The target is a YCII-related domain-containing protein: MSTEKSTTQNYEWIIHLPIHVANPVPKEKAIEHRKRCNQEVDFWLCEGLVLEEPAASVPGARIKRSHMIVSAPSKEAVFARLRDDIFYPSQWDVDNAEIEPFISVSRKPLGDSTQK

The starting antibody Fv, with heavy (HC) and light (LC) chains each numbered sequentially: VH: EVKLHQSGAELVNPGASVKISCKAPGYSFTDLDIEWVKQRPGHGLEWIGEIWHEFDYTNYNEKFKDKATFTADTSSNTAYMQLSSLTSDDSAVYYCAKFTPFYWGQGTTVTVSS VL: DIELTQSPSSMYASLGERVTITCKASQDVKGYLNWFQQKPGKSPKTLIYHAKRLKDGVPSRFSGSGSGQDYSLIISSLEFEDMGIYYCLQDSQDPYTFGGGTKLELK

All structures and binding outcomes here are model predictions, and experiments might show otherwise.

## Step 1: HC F99Y/F102Y

HC F99Y/F102Y adds hydroxyls to Phe99, which has no stable target contact, and Phe102, which grazes target Gln39. Relative to the starting design, the variant is predicted to bind about the same. HC Tyr99 rests against target Lys35 and Asn38 while HC Tyr102 disengages, and the starting sequence remains the working design.

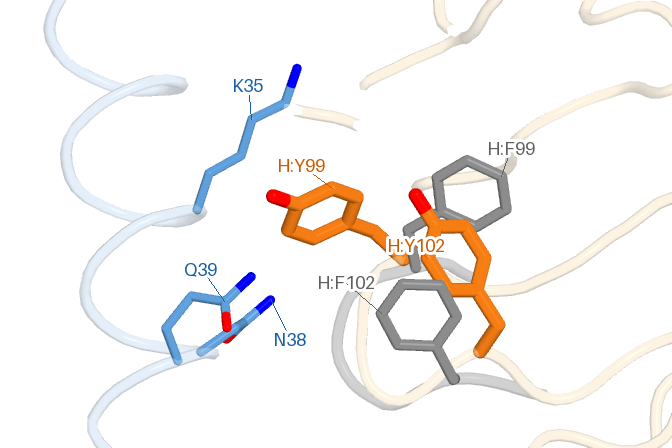
HC F99Y/F102Y near target Lys35, Asn38 and Gln39, with the old binder overlaid on the new pose (old side chains gray, new orange, target blue). In every panel, a dashed line is a polar contact in that particular model; some don't hold up in repeat predictions, and the text doesn't count them.

## Step 2: HC P101F, LC D91E

HC P101F replaces a noncontacting proline, and LC D91E lengthens an aspartate that hydrogen-bonds to target Gln39 and, through its backbone, Arg36. The pair is predicted to make the binder more potent and is carried forward. LC Glu91 keeps both bonds and HC Phe101 stays out of contact. The benefit may be indirect, since HC Phe99 and Phe102 now meet target Asn38 and Val41, respectively.

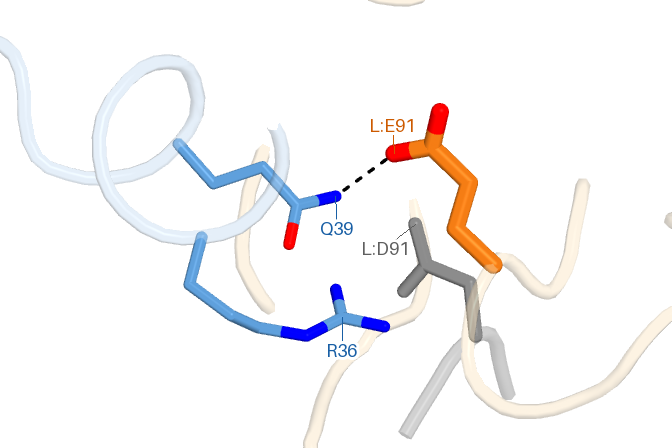
LC D91E beside target Arg36 and Gln39.

## Step 3: HC W52Q/T100W, LC N34Y/Y96D

These mutations replace HC Trp52, which lies against target Ile31, Arg34 and Lys35; HC Thr100 and LC Tyr96, which also contact that lysine; and LC Asn34, which skims target Gln39. Benchmarked against the working design, the variant ranks far lower for predicted binding and is dropped. No reliable pose emerges, so disruption around target Lys35 is only a plausible explanation.

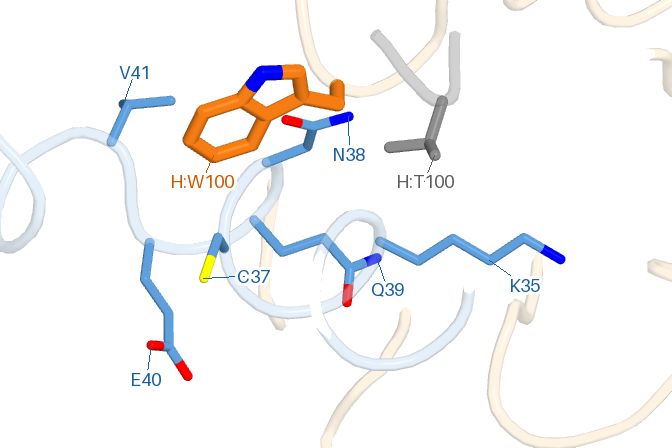
HC T100W overlaid on the earlier design's pose, near target Lys35, Asn38 and Gln39.

## Step 4: HC S28A/F55Y/F99N/F102K

Before mutation, HC Ser28 grazes target Gly111, HC Phe55 covers target Lys27, Ala30 and Ile31, and HC Phe99 and Phe102 meet target Asn38 and Val41. The binder carrying all four changes matches the working design in modelled binding and is not kept. HC Tyr55 reaches target Pro59, HC Asn99 still meets target Asn38, and HC Lys102 makes only faint contact. Aromatic rings at HC 99 and 102 appear dispensable here.

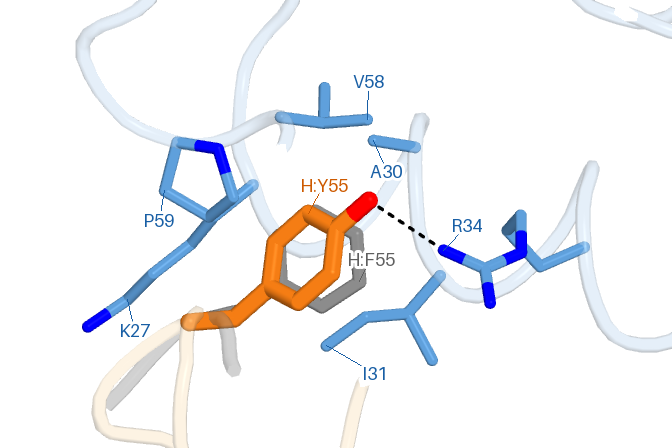
HC F55Y among target Lys27, Ala30, Ile31 and Pro59.

## Step 5: HC D31N/F55Y/F99N/F102K

HC F55Y/F99N/F102K returns with D31N, which neutralizes an aspartate lacking stable target contact. The variant is expected to bind on par with the working design, which stays unchanged. HC Asn31 remains unengaged, while HC Asn99 hydrogen-bonds to target Asn38, perhaps only repaying the cost of displacing water.

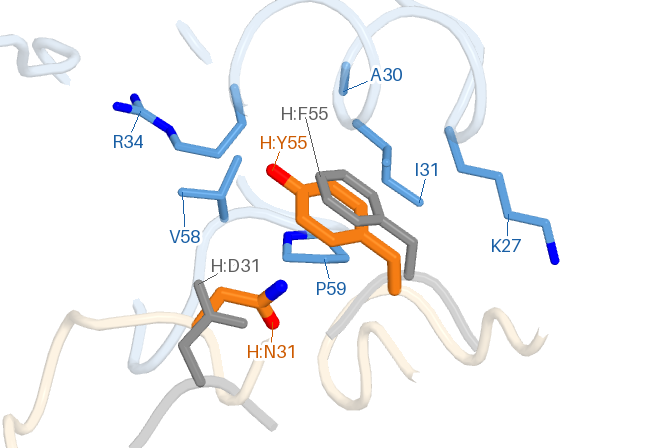
HC D31N/F55Y with target Lys27, Ile31, Arg34 and Pro59.

## Step 6: LC R53T/S92N

LC R53T/S92N replaces Arg53, which brushes target Gln39 and Glu40, and Ser92, which brushes target Arg36. Relative to the working design, the variant is predicted to bind better, and it is adopted. LC Thr53 hydrogen-bonds to target Asp42, LC Asn92 bonds to target Arg36 through both backbone and side chain, and LC Tyr32 and His50 engage target Glu40. Compact polar groups seem to suit this charged patch, although neither mutation is tested alone.

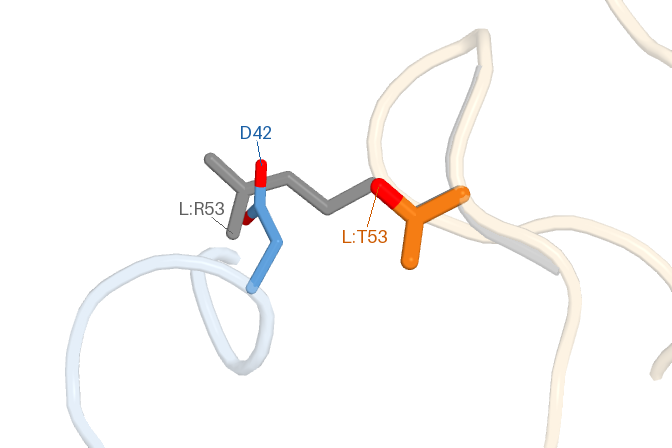
LC R53T beside target Asp42, with the old binder overlaid on the new pose.

## Step 7: HC T100G/F102K

HC T100G/F102K alters Thr100, in light contact with target Lys35, Asn38 and Gln39, and Phe102, which grazes target Val41. The mutations are predicted to render the binder less potent and are discarded. HC Lys102 bonds to the backbone of target Asn38, but HC Gly100 disengages and several LC contacts with target Gln39, Glu40 and Asp42 disappear. Because HC Lys102 is tolerated in earlier combinations, added flexibility from glycine is the likelier cause.

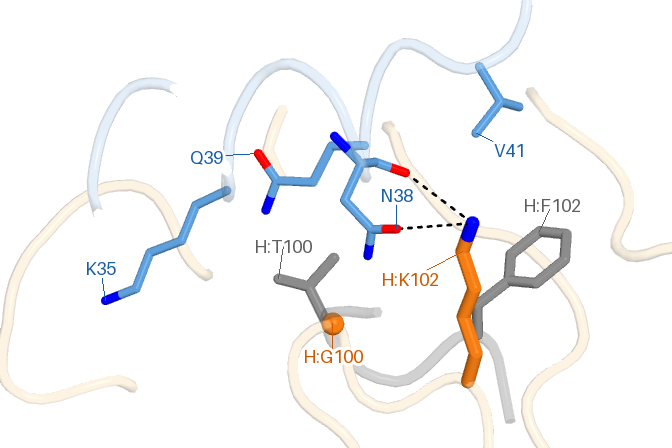
HC T100G/F102K near target Lys35, Asn38, Gln39 and Val41.

## Step 8: HC F55Y, LC E91G

HC F55Y modifies a ring lying on target Ala30 and Ile31, while LC E91G removes a side chain resting on target Gln39. The variant ranks equally with the working design for computed binding and is not retained. HC Tyr55 adds contact with target Lys27. LC Gly91 loses a backbone bond to target Arg36 but keeps the one to Gln39, suggesting that the glutamate side chain is not essential.

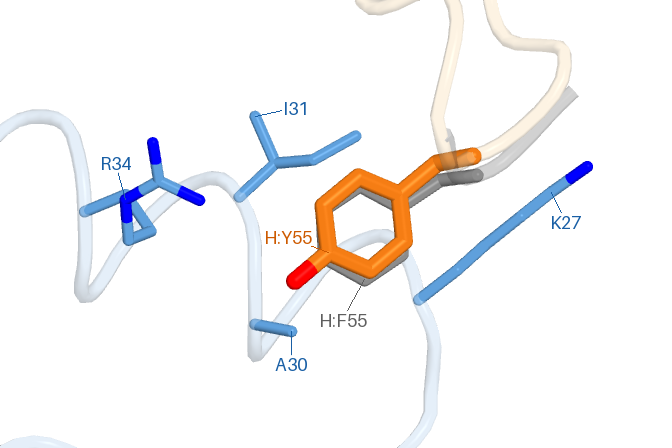
HC F55Y beside target Lys27, Ala30, Ile31 and Arg34.

## Step 9: HC F29K/Y57N

HC F29K/Y57N removes two aromatic residues, Phe29 against target Val58 and Tyr57 against target Ile31. This binder is expected to underperform the working design and is set aside. HC Lys29 finds no lasting partner, while the smaller HC Asn57 still touches target Ile31. Polar replacements probably cover these hydrophobic side chains less well.

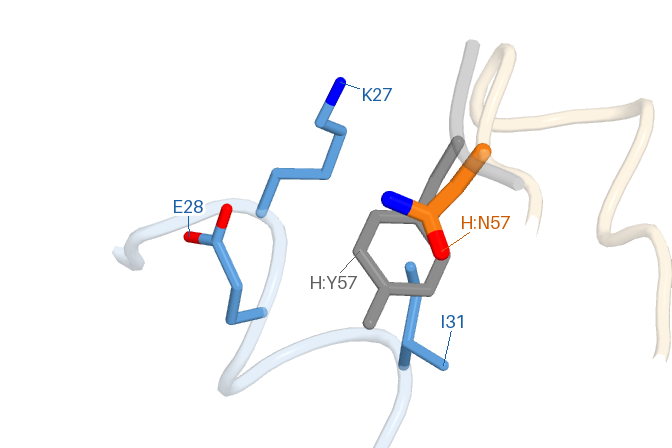
HC Y57N near target Lys27, Glu28 and Ile31.

## Step 10: HC F55W/F101P/F102Y, LC E91T

Among the residues replaced, HC Phe55 covers target Ala30 and Ile31, HC Phe101 has no stable contact, HC Phe102 skims target Val41, and LC Glu91 makes backbone bonds to target Arg36 and Gln39. The variant is predicted to bind more weakly than the working design and is dropped. HC Trp55 extends to target Lys27, Val58 and Pro59, but the salt bridge from HC Glu54 to target Arg34 breaks, and LC Thr91 bonds only to target Gln39. Lost polar contacts or the restored proline may outweigh the broader packing.

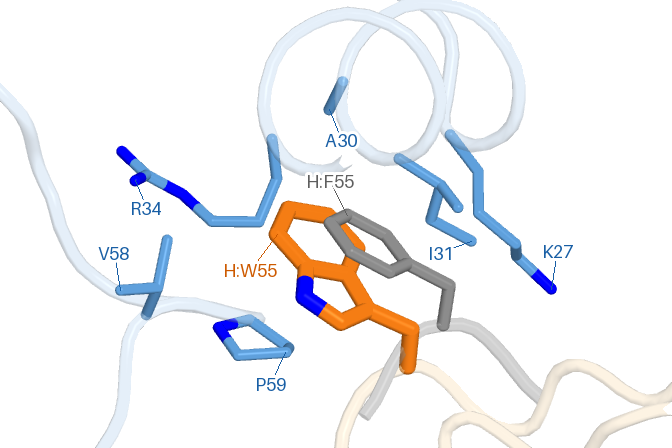
HC F55W among target Lys27, Ala30, Ile31, Val58 and Pro59.

## Step 11: HC E50W, LC N92W

Tryptophan replaces both HC Glu50, the salt-bridge partner of target Lys35, and LC Asn92, which hydrogen-bonds to target Arg36. Relative to the working design, the variant is expected to bind far worse, and it is rejected. HC Trp50 leans on target Ile31, and LC Trp92 lies against target Arg36 with its backbone bond intact. Target Lys35 loses both the salt bridge and its bond to LC Tyr96, likely leaving its charge poorly compensated.

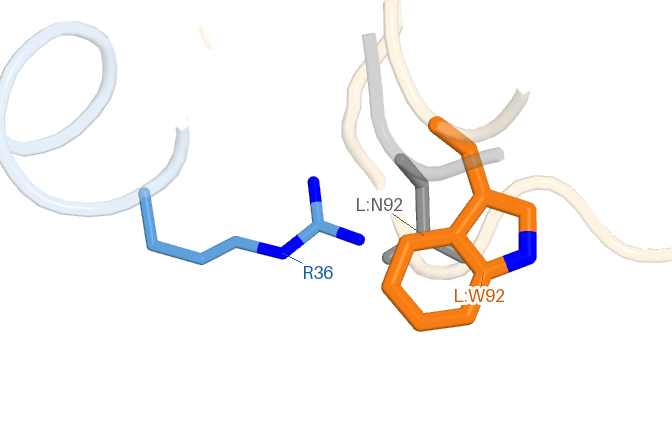
LC N92W beside target Arg36.

## Step 12: HC E50D/T100Y, LC Y32K/T53N

HC E50D/T100Y shortens the acid paired with target Lys35 and enlarges a threonine grazing that lysine. LC Y32K/T53N replaces hydrogen-bond partners of target Glu40 and Asp42. Together they render the binder far less potent in the prediction and are discarded. HC Tyr100 meets target Lys35 and Gln39, but HC Asp50 and LC Asn53 lose contact, and LC Lys32 only brushes target Gln39. Aspartate may be too short for the salt bridge, although the LC losses could matter as much.

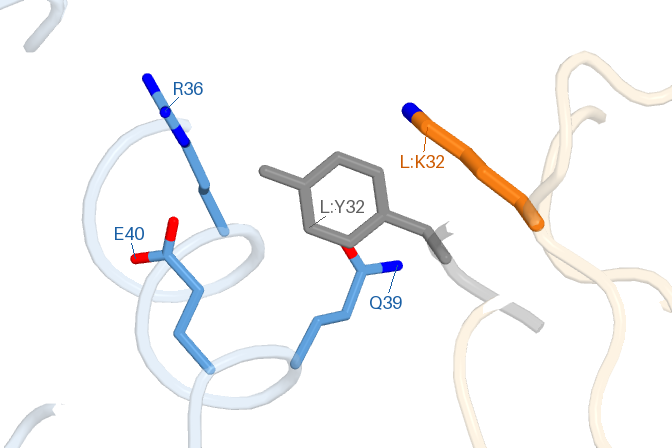
LC Y32K near target Arg36, Gln39 and Glu40.

## Step 13: HC F29Y/F55Y/F99N, LC E91G

The mutations of step 8 are joined by HC F29Y/F99N, at phenylalanines that respectively rest on target Val58 and graze Asn38. Benchmarked against the working design, the variant ranks higher for predicted binding and takes its place. HC Tyr29 lies on target Ala55 and Ala56, HC Tyr55 adds target Lys27 and Pro59, and HC Gly26 and Tyr27 engage target Ser113 and Asp112. HC Asn99 remains marginal, and LC Gly91 keeps its backbone bond to target Gln39.

Wider loop coverage apparently outweighs losses that include the salt bridge to target Arg34. HC F29Y is a plausible driver, since the other mutations appear in neutral variants, but it is never isolated.

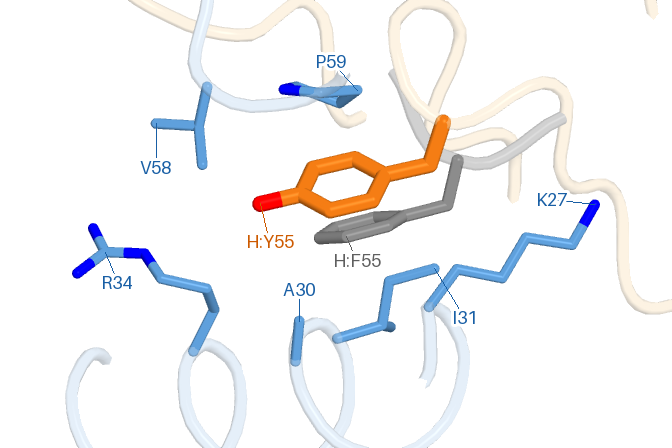
HC F55Y with target Lys27, Ala30, Ile31 and Pro59.

## Step 14: HC Y27I, LC N92S

HC Y27I removes a ring lying on target Gly111 and Asp112, and LC N92S shortens a side chain bonded to target Arg36. The resulting binder matches the working design in modelled binding and is not kept. HC Ile27 merely brushes target Leu110, and LC Ser92 retains only its backbone bond. A new salt bridge from HC Asp33 to target Arg34 may help compensate.

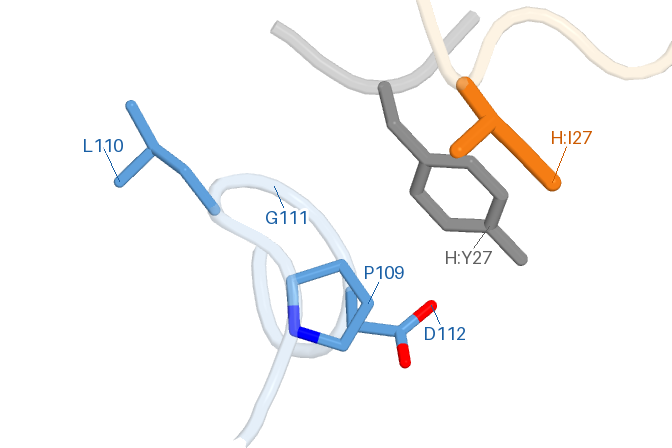
HC Y27I near target Pro109, Leu110, Gly111 and Asp112.

## Step 15: HC D31P, LC Y96F

These mutations affect HC Asp31, which skims target Ser57, Val58 and Pro59, and LC Tyr96, now only grazing target Lys35. Binding is expected to be on par with the working design, which is retained. HC Pro31 has no stable contact, and LC Phe96 rests against target Lys35. Removing the hydroxyl probably costs little because its hydrogen bond is already absent after step 13.

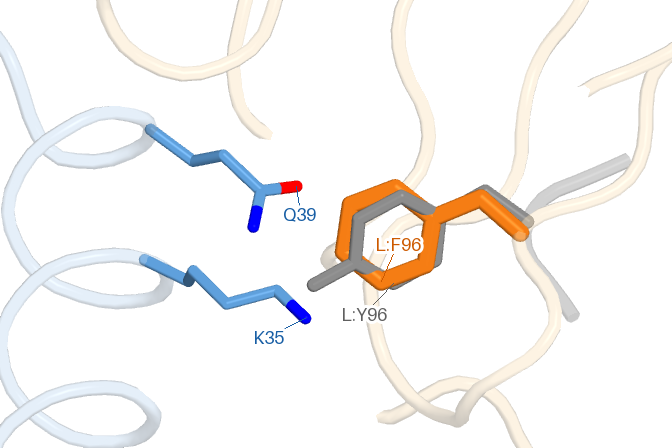
LC Y96F beside target Lys35 and Gln39.

## Step 16: HC S28N/N99T

HC S28N/N99T exchanges Ser28, against target Leu110, and Asn99, in slight contact with target Asn38. The variant is predicted to bind about the same as the working design and is not adopted. HC Asn28 and Thr99 sit against those same partners, suggesting that both sites accept different small polar residues.

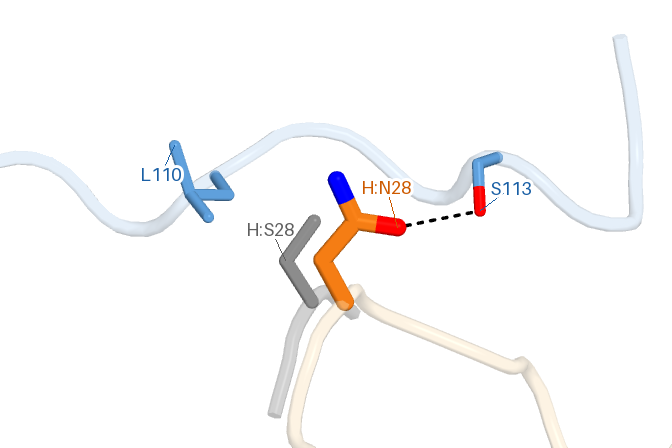
HC S28N near target Leu110 and Ser113.

## Final design

The best design comes from step 13 and is predicted to bind far better than the start, from which it differs by HC F29Y/F55Y/F99N/P101F and LC R53T/D91G/S92N.

Its sequence is: VH: EVKLHQSGAELVNPGASVKISCKAPGYSYTDLDIEWVKQRPGHGLEWIGEIWHEYDYTNYNEKFKDKATFTADTSSNTAYMQLSSLTSDDSAVYYCAKNTFFYWGQGTTVTVSS VL: DIELTQSPSSMYASLGERVTITCKASQDVKGYLNWFQQKPGKSPKTLIYHAKTLKDGVPSRFSGSGSGQDYSLIISSLEFEDMGIYYCLQGNQDPYTFGGGTKLELK

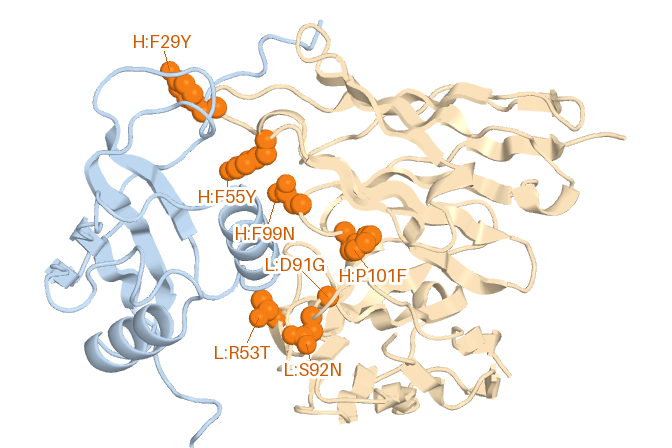
The final complex, with the target pale blue, the binder pale orange and side chains that differ from the start as orange spheres.

## What the target favors

At the target helix, the predictions favor glutamate at HC 50 to pair with Lys35, and aromatics at HC 52, 55 and 57 around target Ile31. The target stretch from Arg36 to Asp42 suits hydrogen-bonding partners: HC Thr100, LC Tyr32, LC Thr53 and the backbone at LC 91 and 92. An aromatic at HC 29 covers the target loop around Ala56, while HC 28, 31 and 99 appear tolerant.

With the caveat that mutations are always tested in groups, the predictions argue against replacing HC Glu50 or Trp52, putting glycine or a large aromatic at HC 100, stripping the rings from HC 29 and 57, or disrupting the LC bonds to target Glu40 and Asp42. They favor extending contact onto the target's loops while keeping its Lys35 paired with an acid.